Q: What are the two sequences?

A: The target is an XkdX family protein from Lactobacillaceae, possibly a single domain of it: MELTATDYEILKAIYTGRVSSGTPVNHFVDYCDNVIGGDPKPLVAAGYIVTDHNEINGLTEKGTKAYEAHAAQESNS

The starting binder is a nanobody of 115 residues: QVQLQESGGGLVQAGGSLRLSCAVSGISVSTADDYWYRQAPGKQRELVAIINSRGPIAYADSAKGRFTISRDNTKNTVYLQMDNLKPEDTAVYYCNAYVDREDYWGQGTQVTVSS

Backbone model:
């Protein structure tokens, strides 16, 4: 899956704690749609985001590595 | 028993301001994730603003620069200050609190912005 800038903003929100672990998926979908302009469902399906009983529970190892690599590129530009 | 009660809505001319209040009982607003949503006739309910239990604040693009969410822990109340109102802001505004895996919703307050 090729990640867009919006996808990285979604991962960043979880990584940095702007969206708390334990946030319900429906509120997180609304946050992504209305605050970021993106859709987290493909990221969940592709294994970037951990969910547990309809709550967001952090990033997977895949999600963490993807965000950190992206963030490192931005600082080196 | 948890209750959320919105107030402060009404009719206002474009460019005007309103301050909405959400009085909360039964839980502490400081331990909840607190949200303002709105729903215009014939449209889906949309998120307007968030104040996270840890303090971070976010706004929908439609609200940025015009709306301000705040929380008064002493009064157990969440506020939405709405400035430079536009006709497209016309909607029923709902407060929501999420705590202990439960969503609590107010009944809504009508905001009508005339051109």

Q: Where do they meet?

A: The nanobody covers a helical patch formed by target H27, D30, Y31 and N34, and reaches loop residues R18, S20 and P24 and strand residue E55. All three CDRs take part, along with framework residues such as Y37 and L47. Numbering is sequential along each chain, with no antibody scheme applied. Every structure and outcome here is a prediction, with no measured affinity behind it.

Q: Mutations are all in the binder, each made on the best design so far, the incumbent. What does Y98L do in CDR3?

A: It is predicted to be harmless, scoring about level with the start, which remains the incumbent. The tyrosine rests on target P24 and hydrogen-bonds to target E55. Leucine gives up that bond but lies against P24 and T23, while binder R101 gains contact with target G22. Nonpolar contact may make up for the missing hydroxyl.

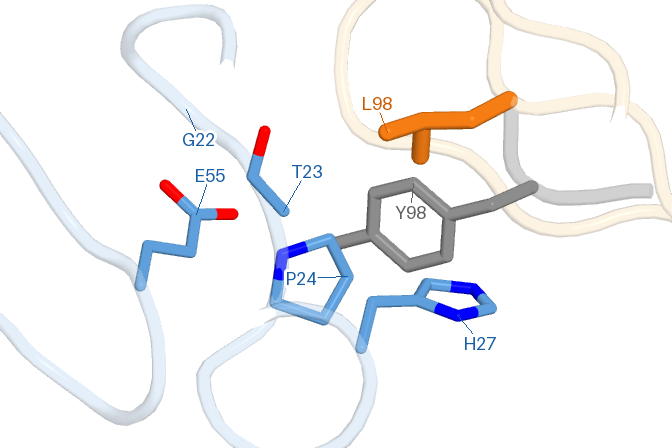
Y98L is shown near target G22, T23, P24, H27 and E55, with the old side chain gray, the new one orange and target residues blue. Here and below, any dashes link polar atoms that lie close in one sampled model; a bond that most other predictions lack is treated as absent in the text.

Q: What about D33N in CDR1?

A: Predicted affinity decreases, and the mutation is dropped. The aspartate only grazes target T23, yet with asparagine the complex cannot be modelled reliably. So faint a contact does not explain the loss.

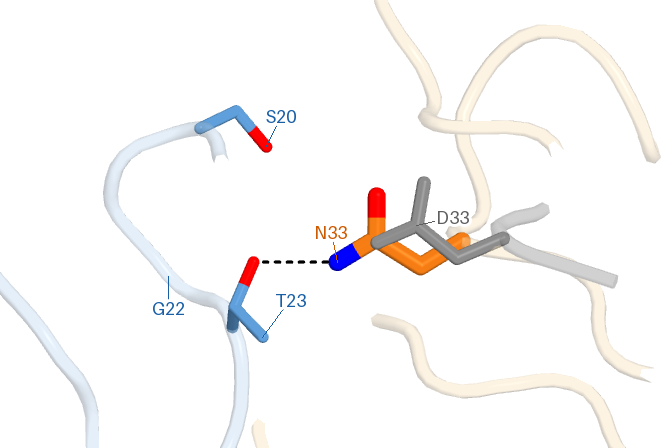
D33N is shown with target S20, G22 and T23.

Q: And its neighbor, A32Y?

A: This candidate scores above the start and becomes the incumbent. Neither alanine nor tyrosine touches the target consistently, though framework R45 gains a salt bridge with target D30. Any benefit is probably indirect, perhaps through the shape of CDR1.

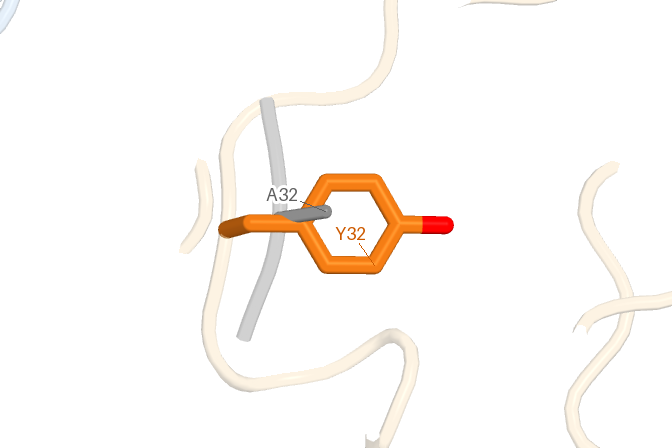
A32Y is shown, with no target residue close enough to be drawn.

Q: How does D33N fare with Y32 in place?

A: It scores far below the incumbent. In this background binder D33 hydrogen-bonds to target S20, and the asparagine variant has no dependable placement. A charged carboxylate generally accepts a hydrogen bond more strongly than a neutral amide, which may matter here.

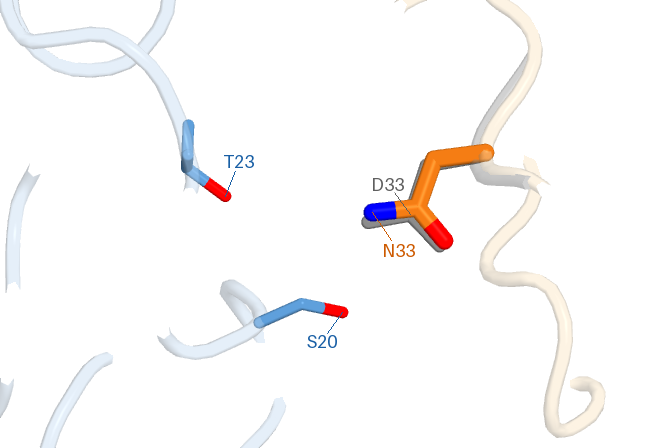
D33N is shown near target S20 and T23, with the variant laid onto the earlier design's pose.

Q: What happens with Y98E?

A: Predicted affinity decreases sharply. Binder Y98 lies against target P24 and E55 and hydrogen-bonds to the latter, whereas the glutamate variant yields no trustworthy complex. Losing the ring while placing a negative charge near E55 is a plausible cause.

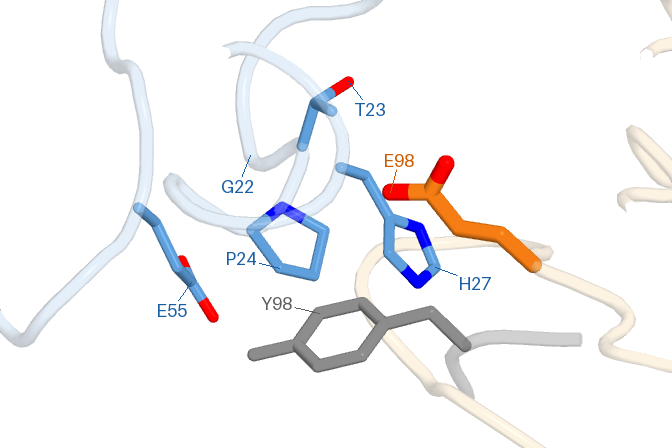
Y98E is shown with target G22, T23, P24, H27 and E55.

Q: What of the combination N52F/Y59K/Y98T?

A: It is expected to hurt badly. In the incumbent's CDR2, N52 hydrogen-bonds to target S20 and the backbone of R18, while Y59 only brushes target V35. Y98 holds P24 and E55. With all three replaced the binding position is uncertain, and the loss cannot be assigned to any single mutation.

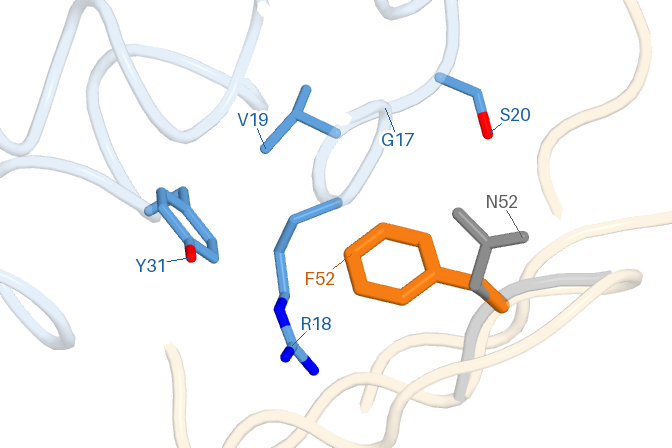
N52F is shown near target G17, R18, V19, S20 and Y31, with the variant laid onto the earlier design's pose.

Q: How does Y98R compare?

A: It also scores far below the incumbent. Arginine could in principle pair with target E55, but no reliable arrangement emerges to replace the tyrosine's contacts. Since both charges fare poorly, the nonpolar surface offered to target P24 may matter more than charge at this position.

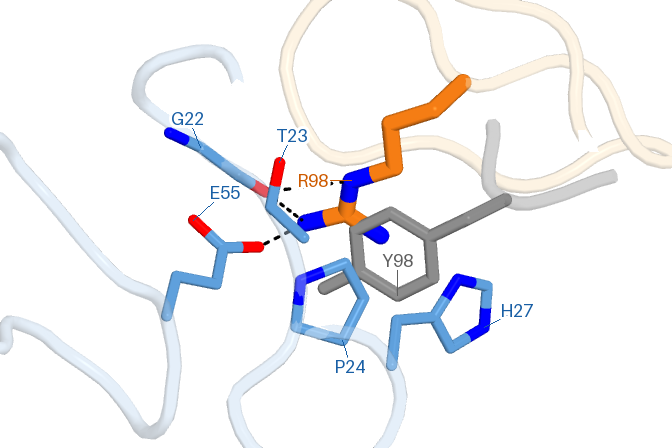
Y98R is shown with target G22, T23, P24, H27 and E55.

Q: And Y98A?

A: The mutation is predicted to be very harmful, with no well-defined complex. Alanine removes the ring that meets target P24 and the hydroxyl that meets E55. Given that leucine is tolerated in the starting design, this version of CDR3 seems to need nonpolar bulk here.

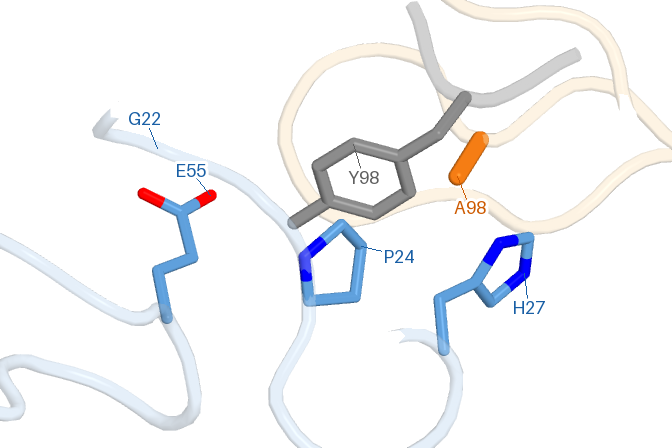
Y98A is shown with target G22, P24, H27 and E55.

Q: What does Y35F do in CDR1?

A: Predicted affinity decreases steeply. Binder Y35 sits against target H27, and although phenylalanine keeps the ring, the variant cannot be placed with confidence. The hydroxyl makes no evident bond to the target, so the contacts leave this result unexplained.

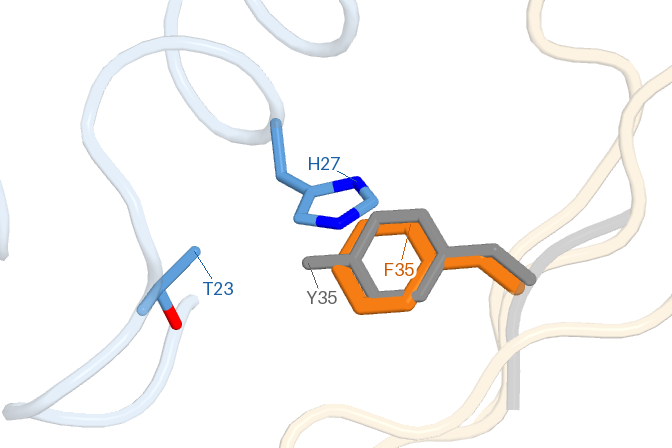
Y35F is shown with target T23 and H27.

Q: What about D103S in CDR3?

A: This candidate scores well below the incumbent. The aspartate hydrogen-bonds to target H27, and the serine variant has no convincing docked structure. Being shorter and uncharged, serine is probably a poorer partner for the histidine.

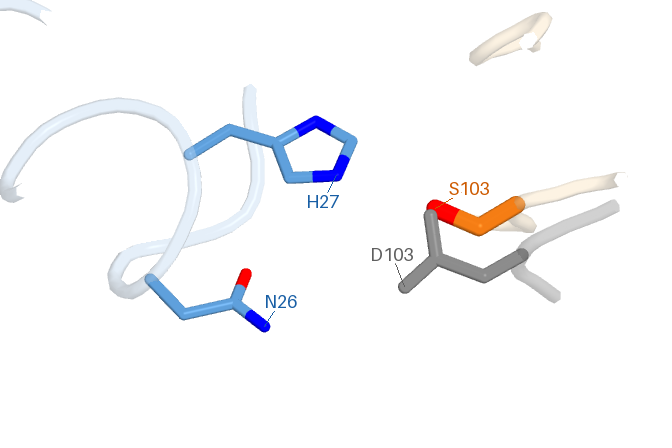
D103S is shown near target N26 and H27, with the variant laid onto the earlier design's pose.

Q: How does A58D in CDR2 fare?

A: Predicted affinity increases, and the A32Y/A58D design is the new incumbent. The alanine rests against target Y31 and V35. Aspartate keeps that contact and adds a salt bridge to target R18 and a hydrogen bond to Y31. A short acidic side chain appears to suit this spot, where a positive charge and a hydroxyl are both within reach.

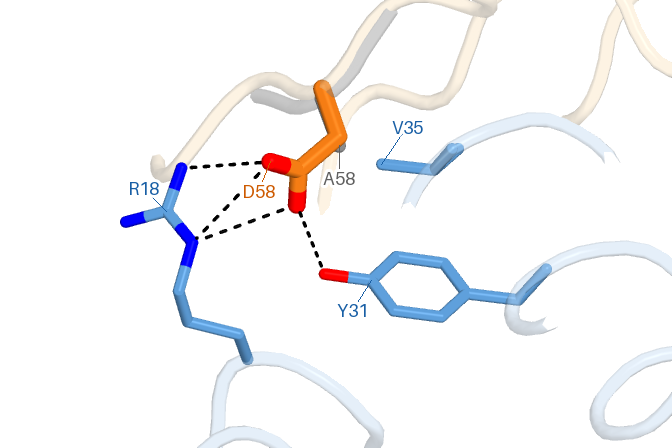
A58D is shown with target R18, Y31 and V35.

Q: What does D33N do in this background?

A: It is expected to hurt, so the aspartate stays. This time there is a structure to inspect: the hydrogen bond from position 33 to target S20 fades to a glancing touch, and binder N52 loses its own bond to S20. This suggests that the carboxylate helps organize the polar network around that serine.

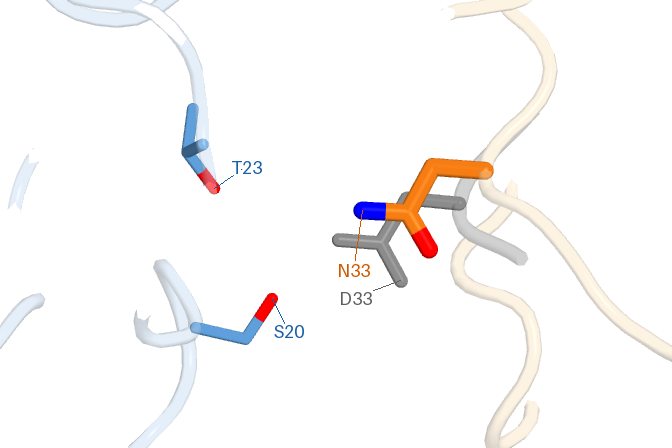
D33N is shown with target S20 and T23.

Q: What happens when CDR3 takes Y98A/V99Y/D100R?

A: The candidate scores above the incumbent and replaces it. A98 still meets target P24 but gives up the tyrosine's contacts with E55. Neither V99 nor D100 has a consistent target contact beforehand, and Y99 merely skims target S21 and G22.

R100, however, lies along target G22 and E55, with a backbone-to-backbone hydrogen bond to G22, a salt bridge to E55 and a hydrogen bond to N57. Binder W105 comes to rest on target H27, while binder R101 loses its E55 salt bridge and its contact with target H53.

Y98A alone is predicted to be very harmful in an earlier background, so the reworked loop may supply what the tyrosine otherwise provides. R100 is the most visible contributor, but no candidate separates its effect from the others.

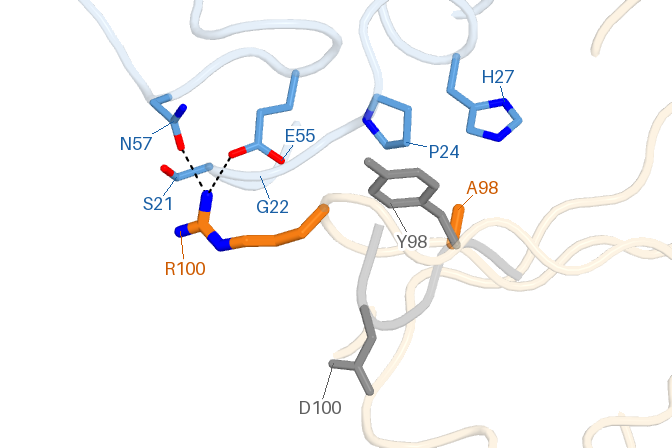
Y98A and D100R are shown with target S21, G22, P24, H27, E55 and N57.

Q: What about A98P in that loop?

A: It is predicted to be harmful and is not kept. Proline touches target H27 as well as P24, binder N96 settles against H27, and binder R101 gains a salt bridge to target D52 and a hydrogen bond to H53. But R100 loses its backbone bond to G22 and its close fit against G22 and E55. Proline's constrained backbone may bend the loop away from contacts worth more than those it adds.

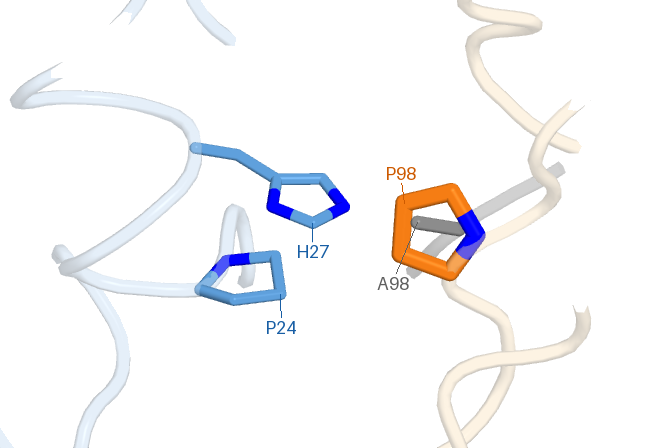
A98P is shown with target P24 and H27.

Q: How does N52Y fare in CDR2?

A: Predicted affinity decreases greatly. The asparagine hydrogen-bonds to target S20 and the backbone of G17 and R18, whereas tyrosine only grazes R18, V19 and Y31. Other hydrogen bonds go too: binder D33 to target S20, D58 to Y31, and R100 to N57. Binder R101 does gain a backbone hydrogen bond involving target E55. The ring is probably too large for this polar niche, which would also fit the poor showing of the combination containing N52F.

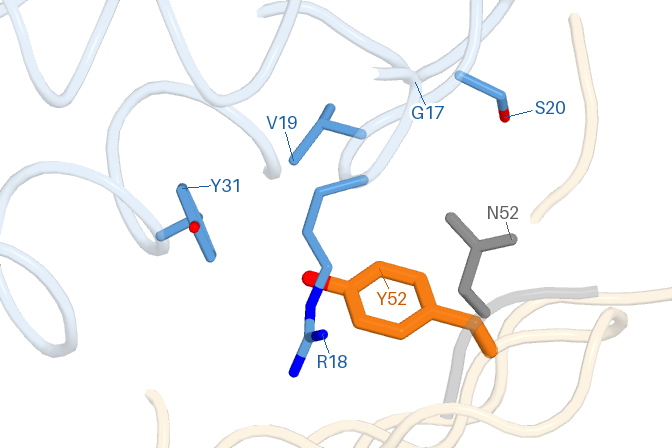
N52Y is shown with target G17, R18, V19, S20 and Y31.

Q: And D103Y?

A: It scores far below the incumbent. The aspartate both touches and hydrogen-bonds to target H27, while tyrosine lies against P24 instead. Binder R101 gains a salt bridge with target D52, but hydrogen bonds disappear from binder Y37 to H27, N52 to G17, and R100 to G22. Taken with D103S, this suggests that a hydroxyl, on a small or large side chain, cannot stand in for the carboxylate.

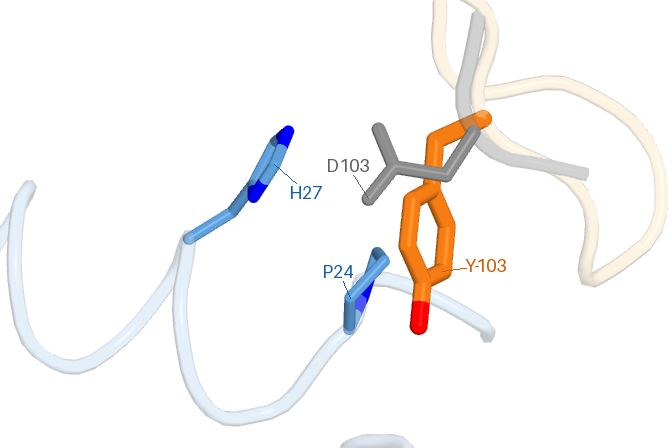
D103Y is shown with target P24 and H27.

Q: Which design comes out best overall?

A: The one carrying A32Y/A58D/Y98A/V99Y/D100R, which scores far above the start and has a confidently predicted interface: QVQLQESGGGLVQAGGSLRLSCAVSGISVSTYDDYWYRQAPGKQRELVAIINSRGPIDYADSAKGRFTISRDNTKNTVYLQMDNLKPEDTAVYYCNAAYRREDYWGQGTQVTVSS

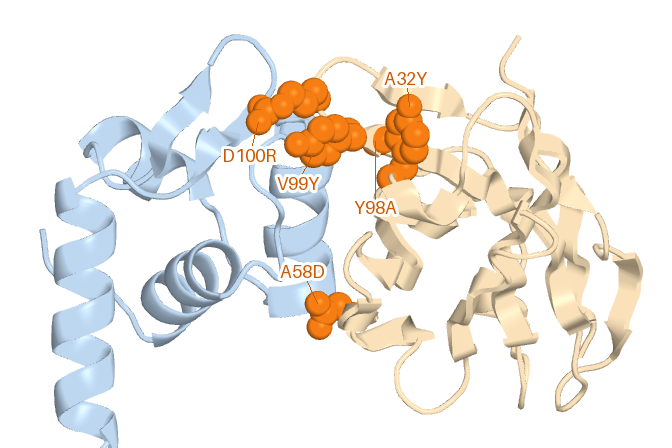
The whole final complex is shown with the target pale blue, the binder pale orange and the side chains that differ from the start as orange spheres.

Q: What does this target want from a binder?

A: The predictions favor surrounding target H27 with aromatic and hydrogen-bonding side chains: binder Y35, Y37, N96, D103 and W105. Along the same helical patch, binder Y37 and R45 engage target D30, while L47, I50, A60 and the backbone of D61 cover Y31 and N34. These framework contacts are consistent with the modelled fit, though none is tested by mutation.

At the target's G17 to S20 loop, the predictions favor compact polar groups: aspartate at binder 33, asparagine at 52, and aspartate at 58 to pair with target R18 and Y31. Binder R54 and I57 add hydrogen bonds involving the backbone, and Y32 seems to help indirectly.

Toward target P24 and E55, they favor nonpolar contact from binder 98 and a nearby arginine for the glutamate. Tyrosine or leucine serves at 98 in the original loop, while alanine fares well only alongside Y99 and R100.

They disfavor charge or proline at binder 98, a bulky ring at 52, and serine or tyrosine at 103. Even the conservative D33N and Y35F are expected to weaken binding.